The target is a winged helix-turn-helix domain-containing protein from Halieaceae.

Target sequence: MVRFRIGTVDFFPEAYEVRVAGKPERMQPQVRNVLLCLVRNRGEVVSRETLMKEAWNGRYATDECLTRCIYLLRKQLRDNGLLETVPRIGYCLHNQGHADAPAPPVPPPFTQDPGKRERQPPGSSWFC

Starting nanobody (VHH), numbered sequentially along the chain: QVQLQESGGGLVQAGGSLRLSCAASGSPESFLYMGWYRQAPGKQRELVAAIYTRGERSYANSVKGRFTISRDNAANTVYLQMNSLKPEDTAVYYCNVLVLGPGSKLRRYWGQGTQVTVSS

In silico complex, binder last:
Amino acid sequence: MVRFRIGTVDFFPEAYEVRVAGKPERMQPQVRNVLLCLVRNRGEVVSRETLMKEAWNGRYATDECLTRCIYLLRKQLRDNGLLETVPRIGYCLHNQGHADAPAPPVPPPFTQDPGKRERQPPGSSWFC
Amino acid sequence: QVQLQESGGGLVQAGGSLRLSCAASGSPESFLYMGWYRQAPGKQRELVAAIYTRGERSYANSVKGRFTISRDNAANTVYLQMNSLKPEDTAVYYCNVLVLGPGSKLRRYWGQGTQVTVSS
């Protein structure tokens, strides 16, 4: 199973979970997709637009949806300081200074026009 | 292939001023973001000030009113005017630029850093 170490947290993208001190915590799918995108681009700034395109796989998302996902993600990473906000631009997940497990498979290409889509209100749990 | 040349660091007494400069070369003229980070011993690197393509500026709360970021677009140079310096401003200051590269990929470049030391 592919594993990425992020500070003291282990991320298992295929299992949709992180492990903190060996204890598994389930990840909401969108939070997992955001983290996967950041891990694939680890050490680089990923724009808000790129995160929204890749993590929502062509479905409509708002800036609030991404901001909520980042909030939840920071909590699951135990606020370890590795996830940087680059104001008005995007986010960067910093390296630990050594190679981790191989990157997970690339998601399917974006093939849908996001201009027409169904969207749940910001208060819906499955968005965030 | 952006290259950053920092200058202006040094030793100064509390209450004094320094001006940091960072000249960028080898890059397109369209920086998304140019700014300064600092890192004190034992602390994480933190954003100090940034200037964006449209001229908006952002400052850390600890430096608002004392530091001013500015940019010379013709010279691709960013400046940090640091006034009313305090011992807690002591750190290595890093220039940072963010550009939009090929394939719409964001690329971030760092300077090598310049030491600023504020004595009490």

All structures and binding effects described here are computed, and however plausible they seem, none has been measured.

The first variant carries L106Y in CDR3 of the nanobody, where Leu106 rests against the target's Val45 and Ser47. It is expected to be a weaker binder than the starting design, which remains the running best. No reliable binding mode emerges, so the tyrosine's contacts are unknown. Its large, hydroxyl-bearing ring may fit poorly where a flexible aliphatic side chain lay.

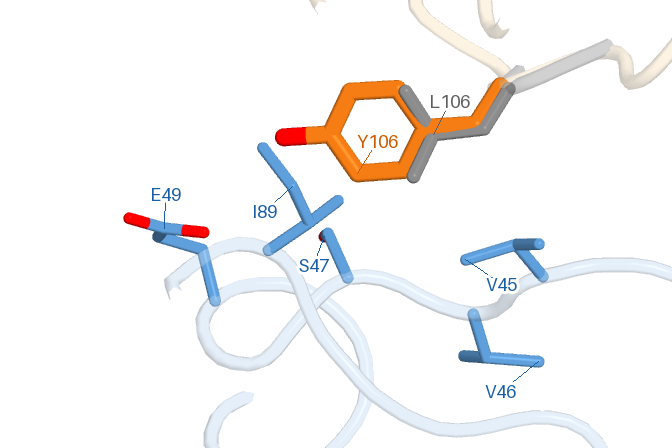
L106Y on the earlier design's pose near Val45, Ser47 and Ile89, with the old side chain gray, the new one orange and target residues blue. These views use one predicted model apiece and draw its polar contacts as dashes; the text goes by what most predictions agree on, which may be fewer bonds.

Y33D replaces a CDR1 tyrosine that only grazes the target's Val86. The prediction is for a weaker binder, and the substitution is set aside. The complex cannot be modelled with confidence. A carboxylate beside a valine would probably give up some hydration without gaining a polar partner, and the aromatic ring is lost as well.

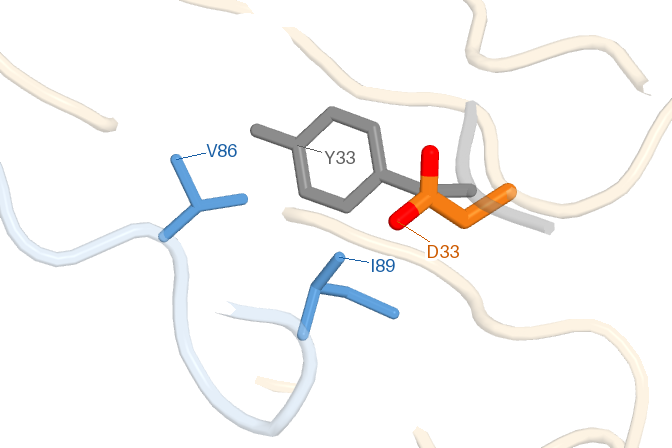
Y33D overlaid on the earlier pose, with the target's Val86 and Ile89.

In CDR3, R108K alters an arginine that lies against the target's Val45 and forms a salt bridge with its Glu84. This variant is expected to bind more weakly than the running best, and it has no well-defined pose. Since lysine keeps the positive charge, charge alone seems insufficient. Arginine's longer reach and flat guanidinium group may be what lets it serve both target residues at once.

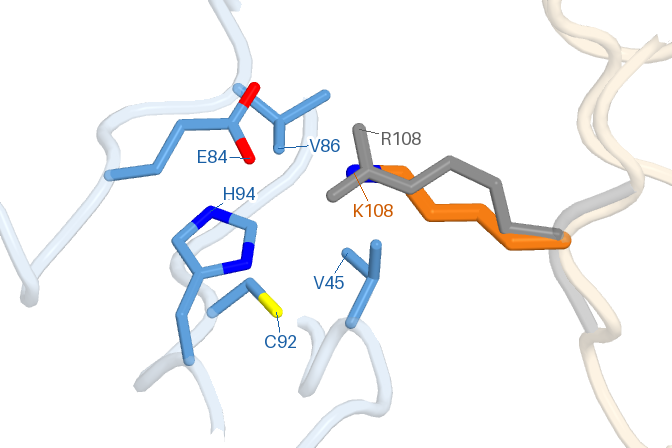
R108K on the earlier pose, near target residues including Val45, Glu84 and Val86.

The next variant combines Y52K and L106V. Tyr52, in CDR2, hydrogen-bonds to the backbone of the target's Pro87 and contacts Pro87, Arg88 and Ile89, while Leu106 meets Val45 and Ser47. A weaker binder is expected, and neither substitution is kept. Its placement on the target is uncertain. Lysine would bring a positive charge near Arg88 and valine has less reach than leucine, but the two effects cannot be separated.

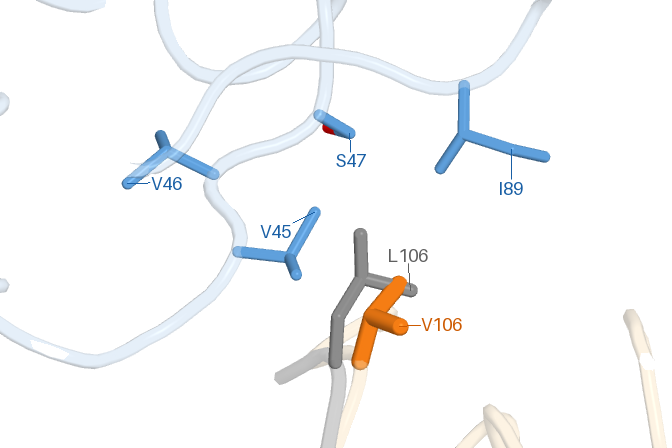
The L106V substitution on the earlier pose, beside the target's Val45, Val46, Ser47 and Ile89.

L106T, made alone, again changes the leucine that contacts the target's Val45 and Ser47. Predicted binding falls below that of the running best, with no dependable pose. Threonine could in principle hydrogen-bond to a serine, but it is shorter and more polar than leucine. Together with the tyrosine result, this suggests that the site prefers a nonpolar side chain of about leucine's size and shape.

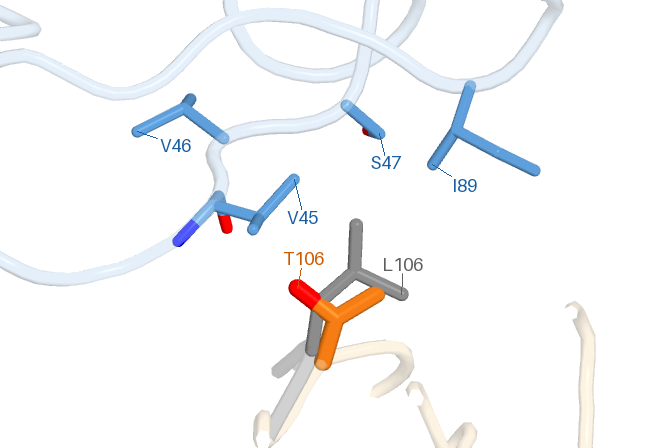
L106T superimposed on the earlier pose, with target residues Val45, Val46, Ser47 and Ile89.

L98Y is then paired with L106Y. Both leucines belong to CDR3 and touch the target's Val45, with Leu98 also meeting Ile89 and Leu106 meeting Ser47. The pair is expected to make a weaker binder and is dropped. No convincing complex is found. Two aromatic rings may crowd the surface around Val45, although L106Y is unfavorable by itself and the effect of L98Y remains unknown.

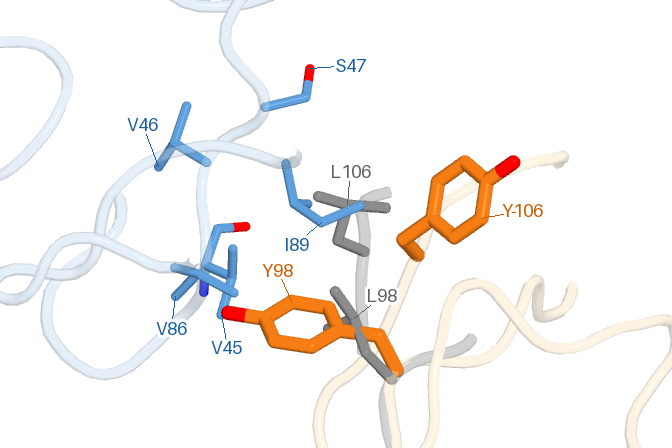
L98Y and L106Y on the earlier pose, near target residues including Val45, Ser47 and Ile89.

The same leucines, which between them cover the target's Val45, Ser47 and Ile89, are changed by L98V and L106H. This variant is also expected to be a weaker binder than the starting design. Its contacts cannot be read because its pose is unresolved. Shortening one side chain and making the other polar could both erode nonpolar contact around Val45, and either might be responsible.

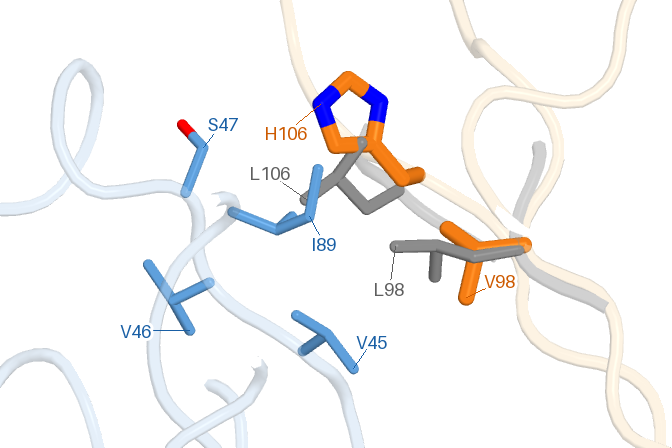
L98V and L106H laid onto the earlier pose, with the target's Val45, Val46, Ser47 and Ile89.

E56Y and K105R change two charged residues of the nanobody. Glu56 in CDR2 forms a salt bridge with the target's Arg88, and Lys105 in CDR3 forms one with the target's Glu44. Expected binding is essentially unchanged, so the starting design stays the running best. In a shifted pose, Tyr56 lies against Arg88 and Arg105 maintains the bridge to Glu44. Aromatic contact with the arginine may make up for the lost ion pair, though opposing effects of the two substitutions cannot be excluded.

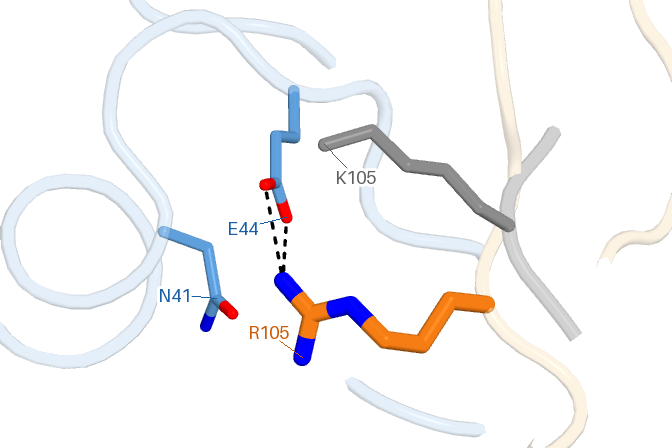
K105R with the target's Asn41 and Glu44.

Another variant combines Y52A with R108L. Tyr52 spans the target's Pro87, Arg88 and Ile89 and hydrogen-bonds to the Pro87 backbone, and Arg108 engages Val45 and Glu84. The result is expected to be a weaker binder, and both substitutions are discarded. No trustworthy pose is obtained. Alanine removes the ring and its hydroxyl, and leucine cannot form a salt bridge, so either change could account for the decline.

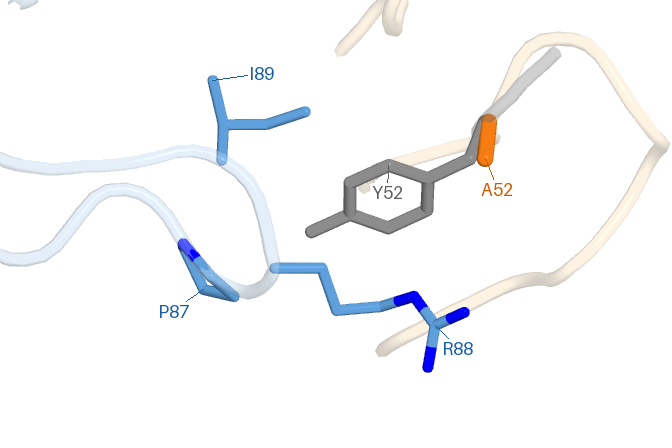
Y52A on the earlier pose, next to the target's Pro87, Arg88 and Ile89.

Y52W is a single substitution of the tyrosine that lies along the target's Pro87 to Ile89 and hydrogen-bonds to the backbone there. Weaker binding is predicted, and the model does not settle on a binding mode. Aromatic character is evidently not enough here. The fused rings of tryptophan may be too broad for the space beside this stretch of the target.

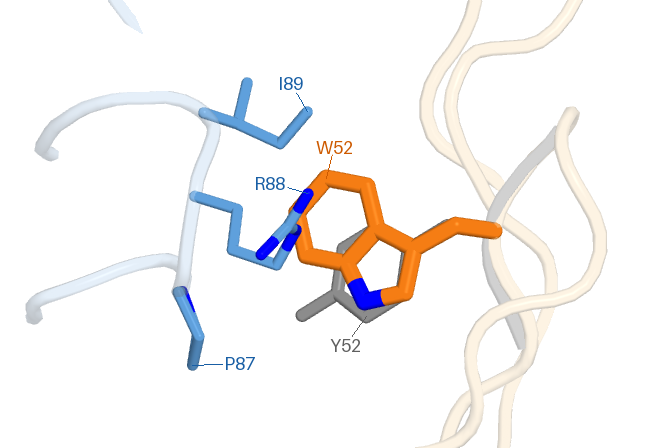
Y52W overlaid on the earlier pose, with Pro87, Arg88 and Ile89 of the target.

L98A shortens the CDR3 leucine that contacts the target's Val45 and Ile89. Relative to the running best, it is expected to be a weaker binder. The pose is again indeterminate. A methyl group probably leaves a gap against these hydrophobic residues, where a larger side chain would exclude water.

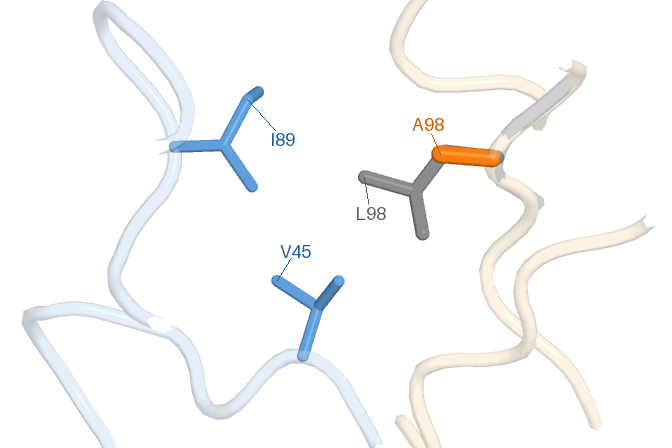
L98A on the earlier pose, facing the target's Val45 and Ile89.

With L98M, the same leucine beside the target's Val45 and Ile89 becomes methionine. The variant is expected to bind about as well as the starting design, which is retained. The pose moves, but Met98 reaches both of the original partners. Set against alanine, this suggests that the position needs nonpolar bulk and allows some freedom in its shape.

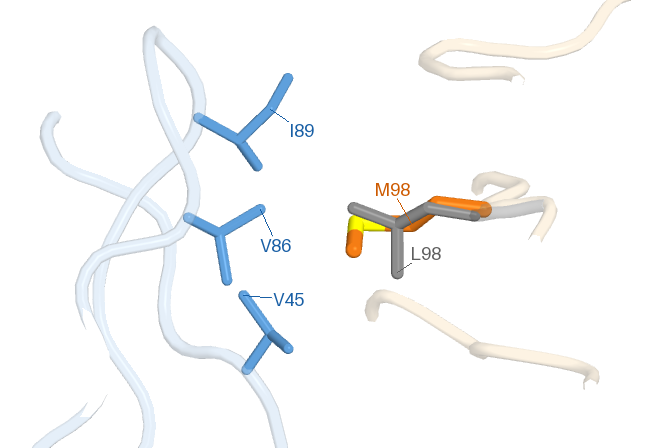
L98M near the target's Val45, Val86 and Ile89, with the old binder laid onto the new pose.

Y33F removes the hydroxyl from the CDR1 tyrosine that makes marginal contact with the target's Val86. This variant is expected to be a much stronger binder and becomes the running best. The nanobody repositions, and Phe33 now sits firmly against Val86. The hydroxyl may have been costly to bury on this hydrophobic surface, holding the ring away. A preference for nonpolar contact would also explain the result with aspartate.

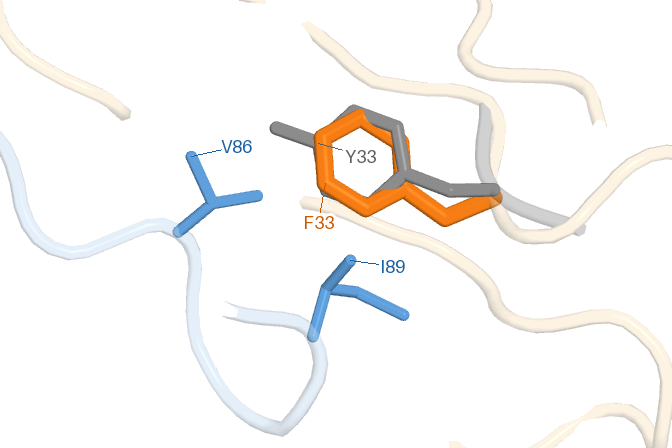
Y33F beside the target's Val86 and Ile89, with the old binder superimposed on the new pose.

On the Phe33 background, Y109M replaces a CDR3 tyrosine that has no persistent contact with the target. Little difference in binding is expected, and the running best keeps Tyr109. Met109 likewise finds no steady partner. As the pose shifts, the nanobody's framework residues Tyr37 and Gln44 lose their packing against the target's Glu84 and Gly81, respectively. Those contacts appear to matter little.

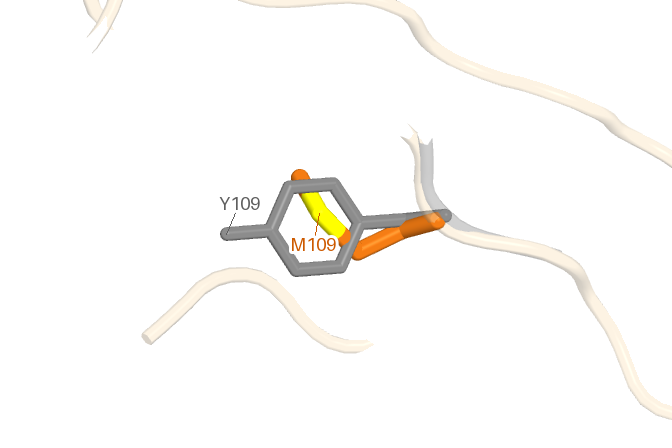
Y109M with the old binder laid onto the new pose and no target residue close enough to be drawn.

S58D changes a CDR2 serine that also lacks a steady contact with the target. A stronger binder is expected, and this variant, carrying Phe33 and Asp58, is the new running best. Asp58 forms a salt bridge with the target's Arg88 in an altered pose. The nanobody's Tyr37 no longer packs against the target's Glu84, and its Gln44 loses both contact with Gly81 and a hydrogen bond to the Asn80 backbone. The new ion pair probably outweighs these framework losses.

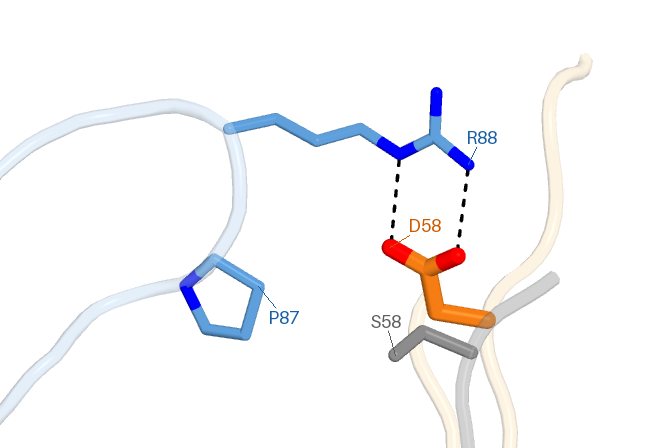
S58D with the target's Pro87 and Arg88.

R108H replaces the CDR3 arginine that contacts the target's Val45 and pairs with its Glu84. The variant is expected to be a far weaker binder than the running best and is not carried forward. It yields no credible pose. Histidine is shorter and mostly uncharged at neutral pH, so it is unlikely to sustain the salt bridge. As with lysine, the result points to a need for arginine's combination of reach, shape and charge.

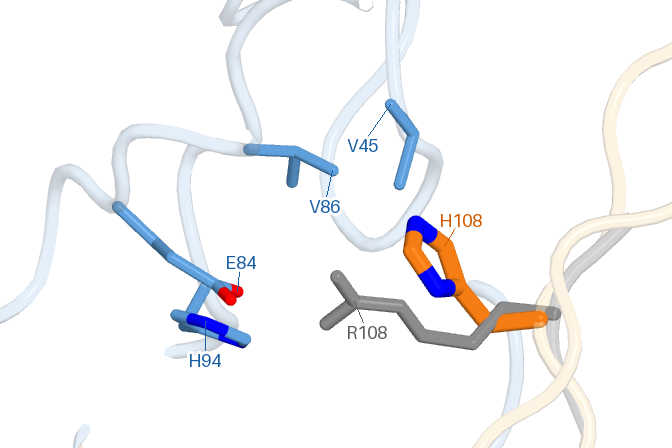
R108H on the earlier pose, among the target's Val45, Glu84, Val86 and His94.

R57D reverses the charge of a CDR2 residue that only brushes the target's Arg88. Predicted binding stays about level, leaving the running best as it is. Although the pose changes, Asp57 remains at the fringe of Arg88 and forms no salt bridge. An acidic group seems to help only where it can reach the arginine properly, as it does from the neighboring position 58.

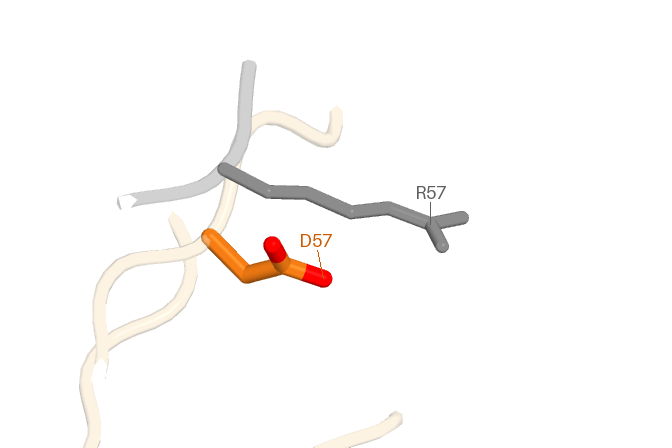
R57D, with no target residue near enough to be drawn.

Y52H and L98I are introduced together. In the starting design, Tyr52 hydrogen-bonds to the backbone of the target's Pro87 and contacts Pro87, Arg88 and Ile89, while Leu98 meets Val45 and Ile89. This variant is expected to be a stronger binder and replaces the running best. In the shifted pose, His52 lies against Pro87 and Arg88 without the hydrogen bond or the Ile89 contact, and Ile98 only lightly touches Val45 and Val86. These sparser contacts do not explain the gain, and neither substitution can be credited alone.

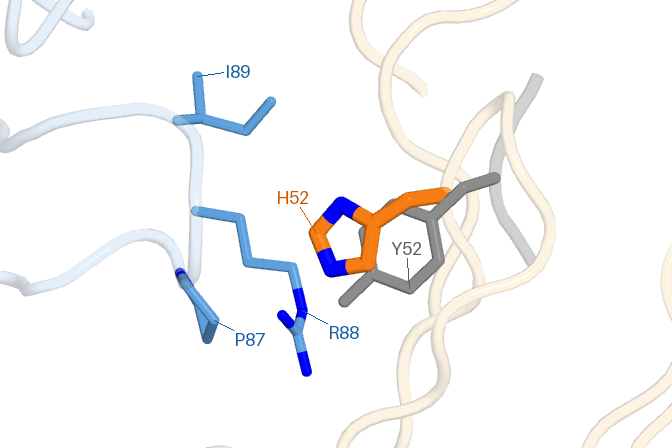
Y52H alongside the target's Pro87, Arg88 and Ile89.

The best design overall carries Y33F, Y52H, S58D and L98I. It has a confidently modelled interface and is expected to be a much stronger binder than the starting nanobody.

Final sequence: QVQLQESGGGLVQAGGSLRLSCAASGSPESFLFMGWYRQAPGKQRELVAAIHTRGERDYANSVKGRFTISRDNAANTVYLQMNSLKPEDTAVYYCNVIVLGPGSKLRRYWGQGTQVTVSS

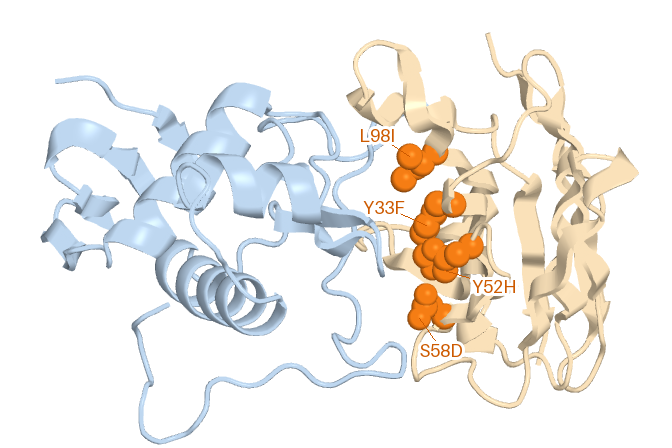
The final complex, with the target pale blue, the nanobody pale orange and side chains that differ from the start as orange spheres.

The predictions favor a binder that covers the target's hydrophobic Val45, Val86 and Ile89 and matches the charges around them. At nanobody position 33 they favor a nonpolar ring, with phenylalanine contacting Val86 and Ile89 in the final model. Position 106 does best with leucine against the target's Val45 and Ser47. Position 98 appears to need a medium-sized nonpolar side chain: leucine and methionine are comparable, and isoleucine is present in the best design. Position 52 accommodates a single ring against Pro87 and Arg88, either tyrosine or, alongside Ile98, histidine.

Among the charged positions, the predictions favor arginine at 108 for the target's Glu84 and aspartate at 58 for its Arg88. A basic residue at 105 pairs with the target's Glu44 whether it is lysine or arginine. The nanobody's Glu56 ends up against Arg88 without a salt bridge. From the framework, Tyr37 hydrogen-bonds to the target's Glu84 and Leu47 rests on its Pro87.

The substitutions tried at positions 57 and 109 make little predicted difference. The predictions argue against a hydroxyl or carboxylate at 33, tryptophan at 52, alanine at 98, tyrosine or threonine at 106, and replacing Arg108, even with lysine.